Researcher: A threonine on one strand of the target sits where three binder side chains meet. The target is a bacterial DUF2190 family protein, and the binder is a nanobody, numbered sequentially rather than by an antibody scheme.

The target sequence: MANNFIQPGQVLTLTAPAGGVVSGGGYLVGDLFAVALHKAEAGDAFEGQLTGVWSLPKTSAQAWTEGAKIYWDGSKATTVSTDNTLIGHAAAAAVNPSGTGLVRLSA

The starting nanobody: QVQLQESGGGLVQAGGSLRLSCTTSGRTSGILSDSWFRQAPGEEREFVGAIMVIGGIAYYADSVKGRFTISRDNAKNTFYLQMNSLKTEDTAVYYCAAEVLLDRRTLKQKPYWGQGTQVTVSS

Computed backbone of the complex, before any changes:
Amino acid sequence: MANNFIQPGQVLTLTAPAGGVVSGGGYLVGDLFAVALHKAEAGDAFEGQLTGVWSLPKTSAQAWTEGAKIYWDGSKATTVSTDNTLIGHAAAAAVNPSGTGLVRLSA
Amino acid sequence: QVQLQESGGGLVQAGGSLRLSCTTSGRTSGILSDSWFRQAPGEEREFVGAIMVIGGIAYYADSVKGRFTISRDNAKNTFYLQMNSLKTEDTAVYYCAAEVLLDRRTLKQKPYWGQGTQVTVSS
Repeated sequence: MANNFIQPGQVLTLTAPAGGVVSGGGYLVGDLFAVALHKAEAGDAFEGQLTGVWSLPKTSAQAWTEGAKIYWDGSKATTVSTDNTLIGHAAAAAVNPSGTGLVRLSA
Repeated sequence: QVQLQESGGGLVQAGGSLRLSCTTSGRTSGILSDSWFRQAPGEEREFVGAIMVIGGIAYYADSVKGRFTISRDNAKNTFYLQMNSLKTEDTAVYYCAAEVLLDRRTLKQKPYWGQGTQVTVSS
């Protein structure tokens, strides 16, 4: 291990954005996307998971192919890149329509 | 092998309210989200809203946002669509659905659908 190693970085302590966070919700802190591991009020610290496969709300009228690039529009996962933040890739295909997609996060 | 059954549909005047129920049975442990869709004659099935089982985050189509609310009662294996301020445009067959993760290793998932319940909003 190199001497400049601090931590694995799969989980970070982050500041909850406006509106707070709930366990299992996806949130942007700047351009960093994390799934909250517990509830926290706005401005409080929360533990955010930056890796793994998560079920997230998805743009319904949109099919996903396995491995597609997935972006966050502020509230849902989507294949539309314009004005959205890349958060990972589709861990499995999803049909059109469907409300949930499986996303492998890539920090 | 998840079975879903809607209830609570009917005739209601514009501006009125109606609450739909969806009861789930069978293998419910893999449900990722519970959702409502609707279909008017000659139209494609349209997303209405969903609630994530973990975290309870609900989200809605723009056309119903602020008027419709989804909730769950885990003890009853039932989720609901509360429809307020109904418009004639809300007339449709409403379907409940559950998106189920069948296998955590292969990540196979499948939607299961109810039979539909008619909602008619008269002017």

Modeller: That is the target's Thr100, contacted by CDR1 and CDR3. CDR2 lies around target Pro57, while the framework meets target Ser60 and Pro97. All structures and outcomes here come from computational prediction, not measurement.

Researcher: The starting design is the current lead. Its CDR3 Glu99 rests against target Ser98 and Thr100. What does Glu99Ala do?

Modeller: It is predicted to be very harmful. The mutant has no reliable placement on the target, which suggests that a methyl group cannot replace a polar side chain beside these polar residues.

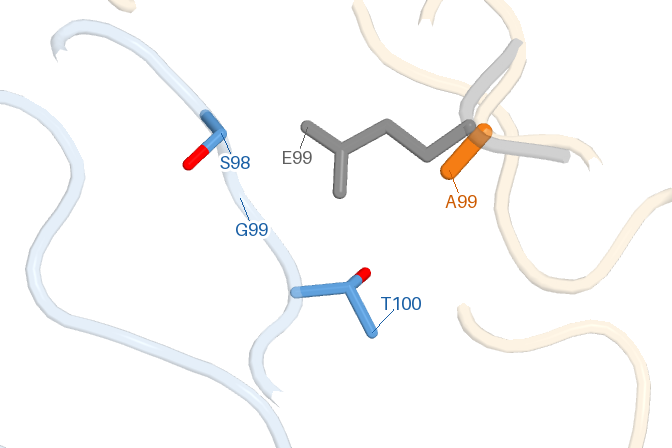
Glu99Ala overlaid on the earlier pose, with the old side chain gray, the new one orange, and target Ser98, Gly99 and Thr100 blue. Throughout, dashed lines are the polar contacts of just the one model drawn; some don't hold up in repeat predictions, and the text doesn't count them.

Researcher: Ser33 in CDR1 hydrogen-bonds to target Thr100. How about Ser33Asp?

Modeller: The mutant ranks worse. Aspartate bonds to both the side chain and backbone of Thr100, and binder Tyr59 gains packing against target Gly99. However, binder Leu32 leaves target Ser55, and binder Glu99 stops packing against Thr100. Those losses may outweigh the gains.

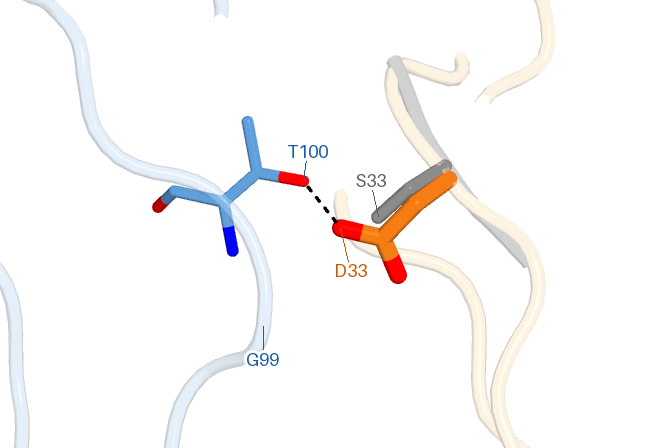
Ser33Asp beside target Gly99 and Thr100.

Researcher: Ser33Tyr + Met52Phe changes that serine and a CDR2 methionine lying across target Ser55, Leu56 and Pro57. What happens?

Modeller: It underperforms badly in silico, with no dependable binding geometry. The rings may crowd the interface, though neither can be blamed separately.

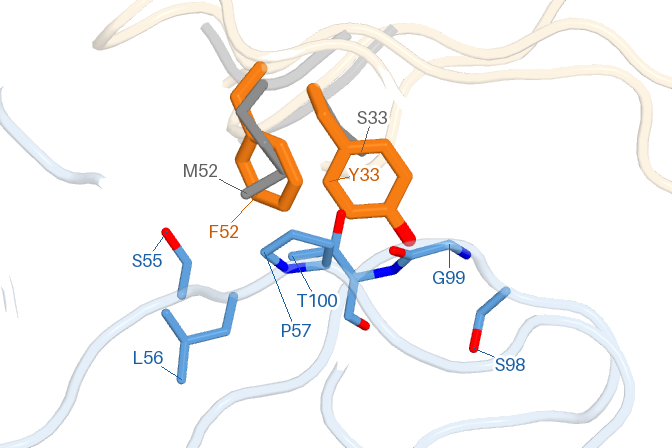
Ser33Tyr + Met52Phe overlaid on the earlier pose, near target Ser55, Pro57 and Thr100.

Researcher: And Met52Asn + Gly55Thr? Binder Gly55, also in CDR2, only grazes target Val22 and Ser23.

Modeller: The modelled interface deteriorates sharply. The threonine reaches target Gly24, but the asparagine merely brushes target Ser55, and binder Leu32 loses Thr100. Giving up methionine's nonpolar packing is a plausible cause.

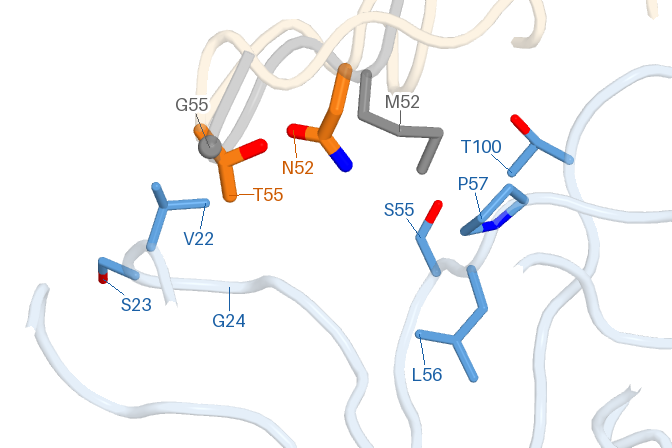
Met52Asn + Gly55Thr with target Gly24, Ser55, Leu56 and Pro57.

Researcher: In CDR2, Ile57 touches target Val22, while Tyr59 lies against target Pro57 and Lys76 and hydrogen-bonds to the Gly99 backbone. What of Ile57Trp + Tyr59Leu?

Modeller: That pair is predicted to diminish binding. Tryptophan meets target Gly25, Gly26, Pro57 and Trp72, and leucine meets Pro57, Ser75 and Lys76. The broader coverage perhaps fails to repay the lost Val22 contact and backbone bond.

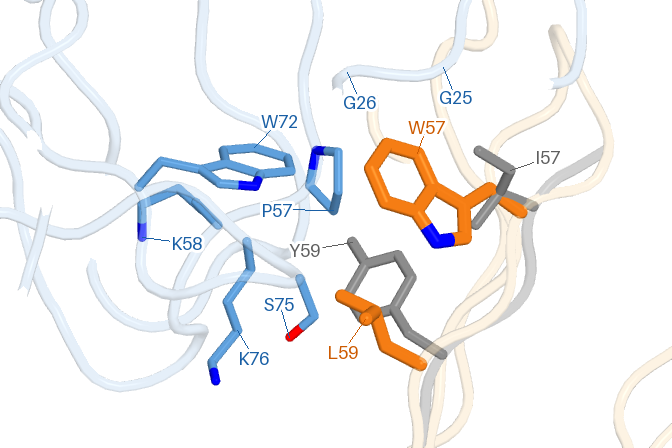
Ile57Trp + Tyr59Leu among target Gly25, Pro57, Trp72 and Lys76.

Researcher: Glu99Arg + Leu107Ile alters the glutamate beside target Ser98 and Thr100, plus a CDR3 leucine touching target Ala91 and Leu102. How does it rank?

Modeller: Far worse, and without a trustworthy pose. I suspect the long, positive arginine, since binder position 99 is already sensitive to alanine, but the pair does not isolate it.

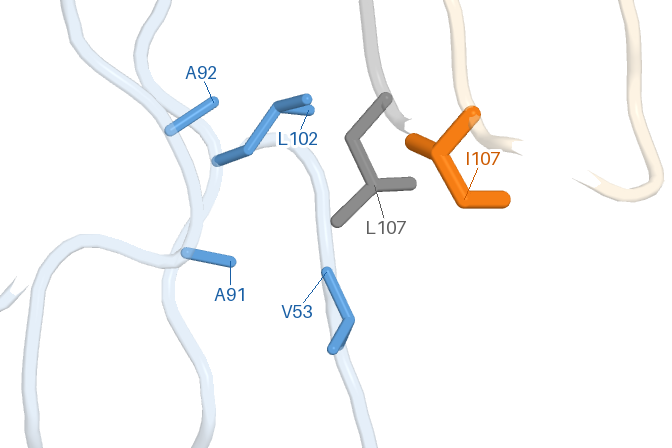
Leu107Ile overlaid on the earlier pose, near target Val53, Ala91 and Leu102.

Researcher: What about Ser33Tyr + Gln109Ile? The serine bonds to Thr100, and CDR3 Gln109 leans on target Leu102.

Modeller: This is predicted to be strongly harmful, and no convincing complex emerges. Both mutants with tyrosine at binder position 33 fare this way, hinting at limited room beside Thr100.

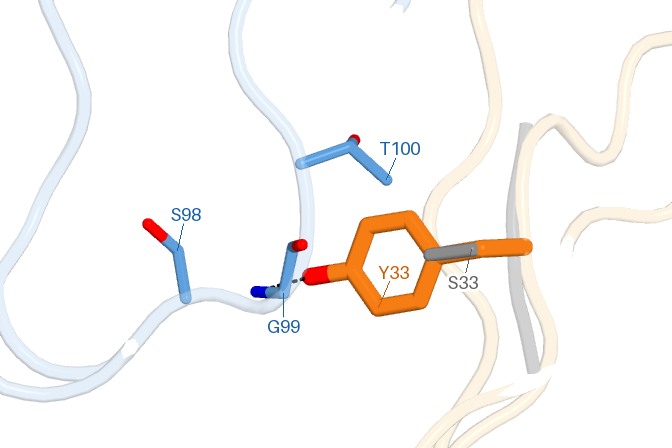
Ser33Tyr with target Ser98, Gly99 and Thr100.

Researcher: Tyr59Asn + Leu107Ile replaces the tyrosine at target Pro57, Lys76 and Gly99, and the leucine at Ala91 and Leu102. What is the outcome?

Modeller: It is predicted to be harmless, ranking about level, so the current lead stays. Asparagine keeps only Lys76, while isoleucine retains leucine's partners and adds target Val53. Either both substitutions are tolerated, or extra nonpolar packing offsets a loss.

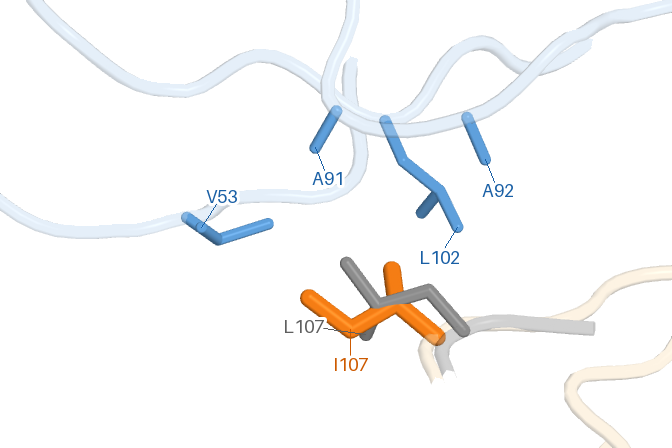
Leu107Ile beside target Val53, Ala91, Ala92 and Leu102.

Researcher: And Gly55Ala + Tyr59Ala, changing the glycine near target Val22 and Ser23 along with that same tyrosine?

Modeller: The mutant underperforms in silico. Binder Ala55 reaches target Gly24, but Ala59 has no lasting partner. Packing against Thr100 shifts from binder Leu32 and Glu99 to Ser33 and Met52. Alanine may be too short at position 59, where even asparagine reaches target Lys76.

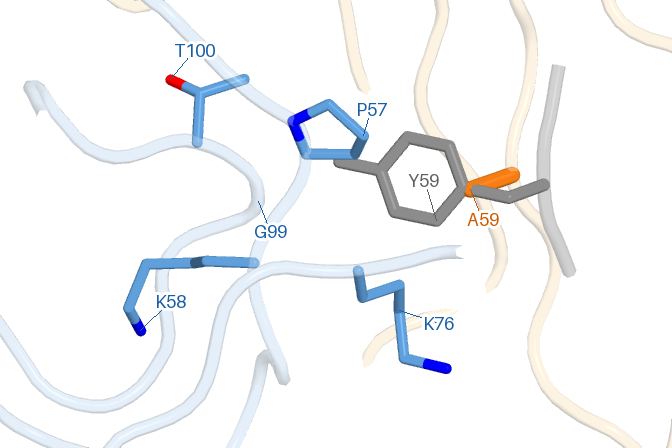
Tyr59Ala with target Pro57, Lys76 and Gly99.

Researcher: CDR1 Leu32 sits against target Ser55 and Thr100, next to the serine that bonds to Thr100. How does Leu32Ile + Ser33Phe fare?

Modeller: It ranks far worse, and its placement is uncertain. Phenylalanine adds bulk and removes a hydroxyl, which probably suits this polar spot poorly, though isoleucine's branching could also contribute.

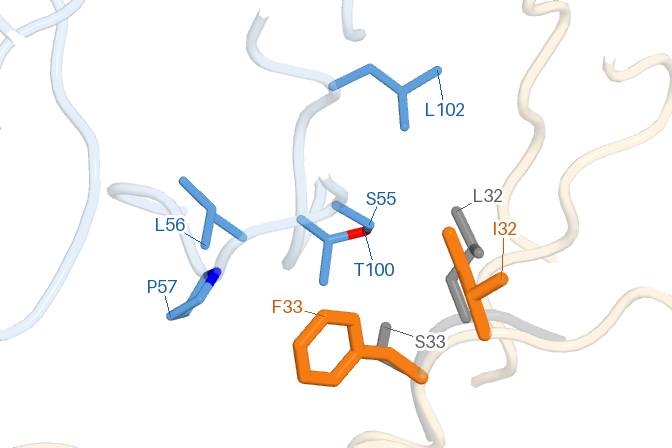
Leu32Ile + Ser33Phe near target Ser55, Thr100 and Leu102.

Researcher: What if only that leucine changes, as Leu32Trp?

Modeller: Predicted binding diminishes greatly. There is no reliable pose to inspect, but the large indole probably cannot fit where leucine meets the target's strands.

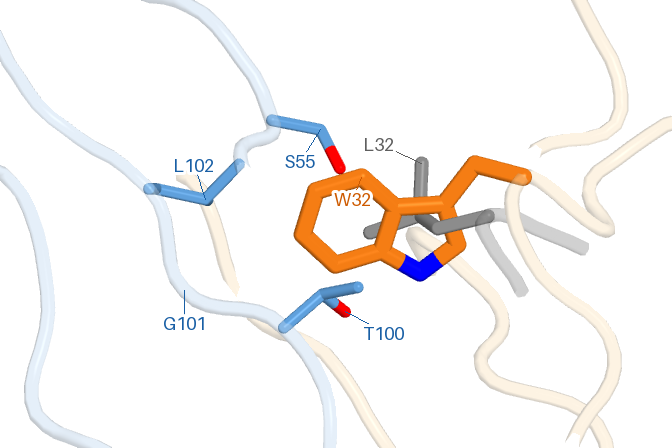
Leu32Trp with target Ser55, Thr100, Gly101 and Leu102.

Researcher: Ser33Ala + Gly55Leu changes Thr100's hydrogen-bond partner and the glycine skimming target Val22 and Ser23. What follows?

Modeller: The modelled interface deteriorates severely. Leucine reaches target Gly24, but alanine hardly meets Thr100. Binder Leu32 also loses Thr100, and Tyr59 loses target Lys76. The missing hydrogen bond, leucine's bulk or both could be responsible.

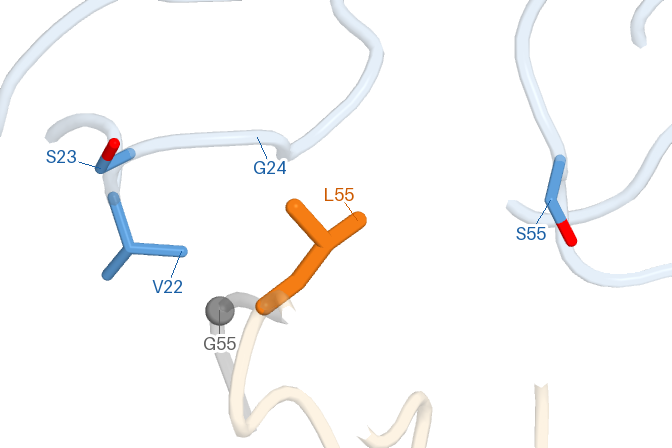
Gly55Leu near target Val22, Ser23, Gly24 and Ser55.

Researcher: How about Met52Leu, at the methionine spanning target Ser55, Leu56 and Pro57?

Modeller: It ranks worse. Leucine makes only glancing contact with target Ser55, Pro57 and Thr100. Binder Phe37 gains target Ser98, but Leu32 and Ser33 lose their hold on Thr100, and Tyr59 leaves target Lys76. Hydrophobicity alone seems insufficient, and methionine's flexible reach probably matters.

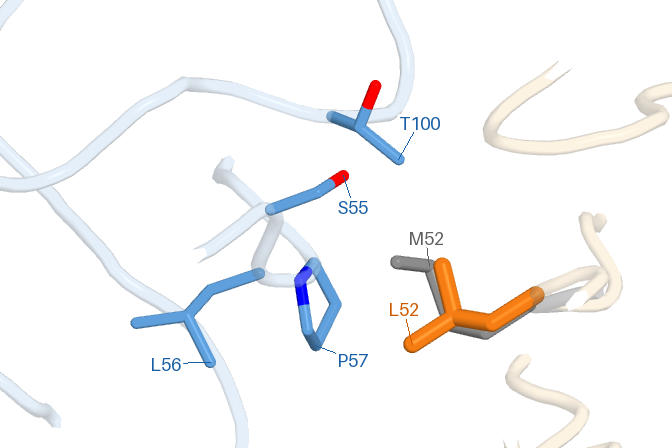
Met52Leu beside target Ser55, Leu56, Pro57 and Thr100.

Researcher: Binder Ser33 and Glu99 both contact Thr100. What does Ser33His + Glu99Asp do?

Modeller: The pair is predicted to be very harmful. Histidine lies against target Gly99 and Thr100 and still bonds to the threonine, but the shorter aspartate scarcely reaches this stretch, and binder Leu32 loses Thr100. Keeping that hydrogen bond apparently cannot make up for looser packing around it.

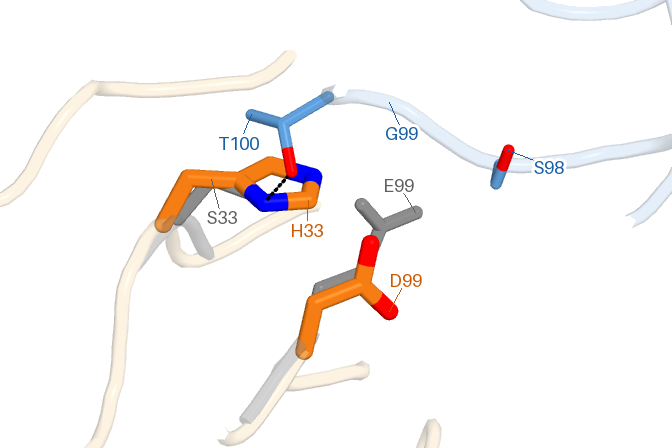
Ser33His + Glu99Asp with target Ser98, Gly99 and Thr100.

Researcher: And Gly55Ser alone, where the glycine brushes target Val22 and Ser23?

Modeller: This mutant outperforms the starting design in silico and becomes the current lead. The serine settles against target Gly24, probably adding contact without disturbing its neighbours. Threonine, alanine and leucine reach Gly24 too, but their companion substitutions may mask any benefit.

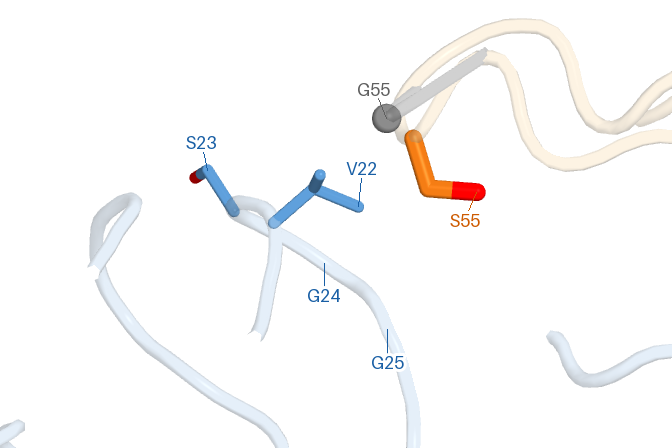
Gly55Ser beside target Val22, Ser23, Gly24 and Gly25.

Researcher: With Gly55Ser in place, what about Ser33Asp + Pro111Ile? Ser33 bonds to Thr100, and CDR3 Pro111 touches target Val95.

Modeller: The pair is predicted to boost binding, and both join the current lead. Aspartate rests against target Gly99 and bonds to Thr100's backbone and side chain, while isoleucine meets target Ser98 instead of Val95. Binder Met52 gains Thr100 and Glu99 bonds to its backbone, although Leu32 loses target Ser55. Since Ser33Asp alone ranks worse in the starting design, the gain may come from isoleucine or from aspartate's new surroundings.

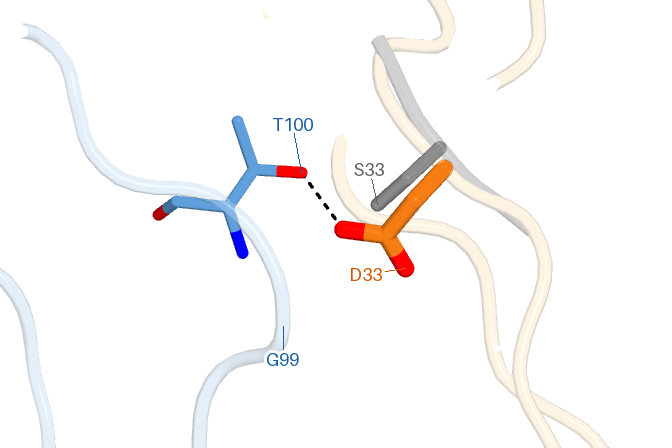
Ser33Asp with target Gly99 and Thr100.

Researcher: Binder Tyr59 now touches target Pro57, Lys76 and Gly99, bonding to the backbones of Lys58 and Gly99. Binder Glu99 bonds to the target backbone at Gly99 and Thr100. How does Tyr59Leu + Glu99Asn compare?

Modeller: It ranks about the same and is not carried forward. Leucine keeps Pro57 and Lys76, while asparagine only grazes target Ser98 and Thr100. Binder Trp113 gains target Pro97, but Met52 loses target Leu56 and Thr100, and Gln109 loses a bond to the backbone of target Ala93. The contacts do not explain why this costs so little.

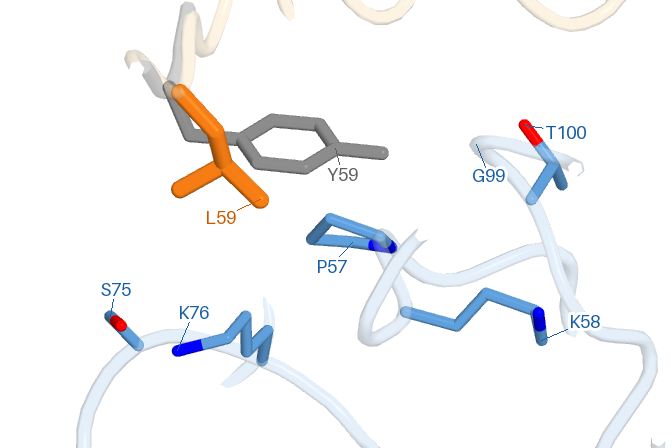
Tyr59Leu among target Pro57, Lys58, Lys76 and Gly99.

Researcher: CDR3 Lys110 has no persistent contact with the target. What does Lys110Glu do?

Modeller: It is predicted to be harmless but no help, so lysine stays. Glutamate finds no partner either, which probably explains why reversing the charge matters little.

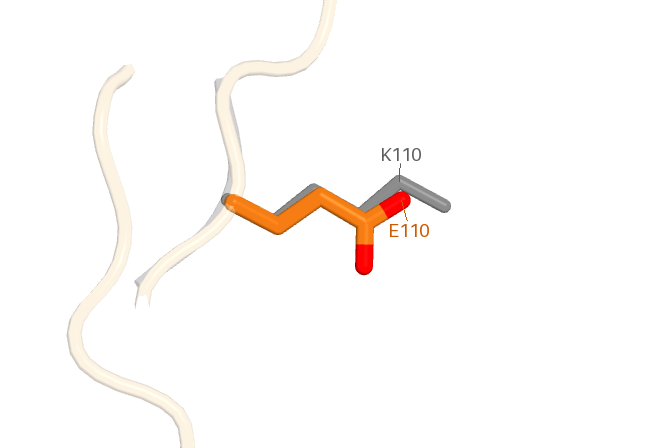
Lys110Glu, with no target residue near enough to draw.

Researcher: And Ile54Asn + Glu99Gln? CDR2 Ile54 skims target Ser23, and the glutamate bonds to the target backbone at Gly99 and Thr100.

Modeller: The modelled interface improves, and both substitutions are kept. Asparagine still only skims Ser23. Glutamine preserves the backbone bonds and adds packing against Thr100, though binder Gln109 loses its bond to target Ala93. An amide can both donate and accept hydrogen bonds, which may suit this backbone, but neither substitution is tested alone.

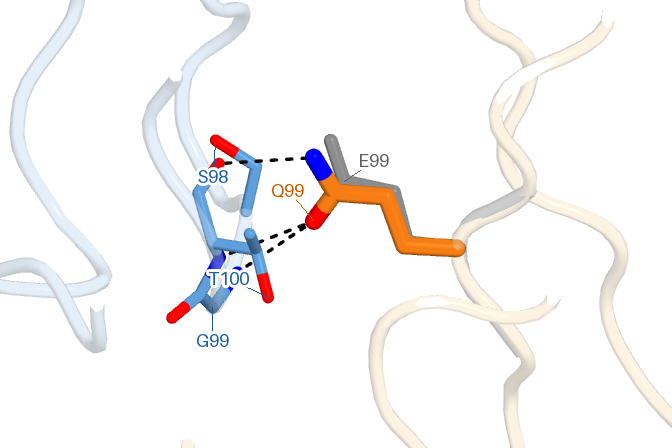
Glu99Gln beside target Ser98, Gly99 and Thr100.

Researcher: Which design is best overall?

Modeller: The one carrying Ser33Asp + Ile54Asn + Gly55Ser + Glu99Gln + Pro111Ile. It ranks far better than the start, and its interface is predicted with confidence.

Its sequence: QVQLQESGGGLVQAGGSLRLSCTTSGRTSGILDDSWFRQAPGEEREFVGAIMVNSGIAYYADSVKGRFTISRDNAKNTFYLQMNSLKTEDTAVYYCAAQVLLDRRTLKQKIYWGQGTQVTVSS

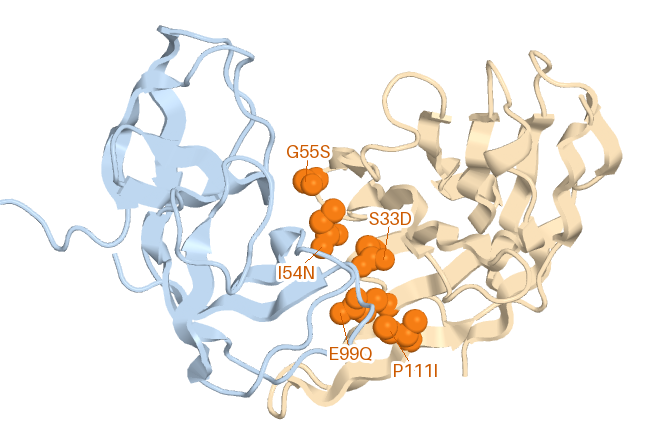
The whole final complex, with the target pale blue, the binder pale orange and side chains that differ from the start as orange spheres.

Researcher: So what does this target want from a binder?

Modeller: The predictions favor polar partners for target Gly99 and Thr100, flanked by close nonpolar packing. At binder position 33 that means a small hydrogen-bonding residue: serine, or aspartate in the company of binder Ser55 and Ile111. At binder position 99, glutamine or glutamate reaches the target backbone, while asparagine is tolerated in one pairing.

Around them, the predictions favor binder Leu32 against Thr100, flexible Met52 across target Leu56 and Pro57, and serine at binder position 55 against target Gly24. Binder Ile57 covers target Val22, Leu107 and Gln109 cover target Leu102, and framework Phe37 and Phe47 meet target Pro97 and Ser60. Binder position 59 seems more forgiving, with tyrosine, leucine and asparagine all reaching target Lys76.

They argue against tryptophan at binder position 32, leucine at 52 and alanine at 99. From paired substitutions only, rings or alanine at 33, asparagine or phenylalanine at 52, tryptophan at 57, alanine at 59, and arginine or aspartate at 99 also look best avoided.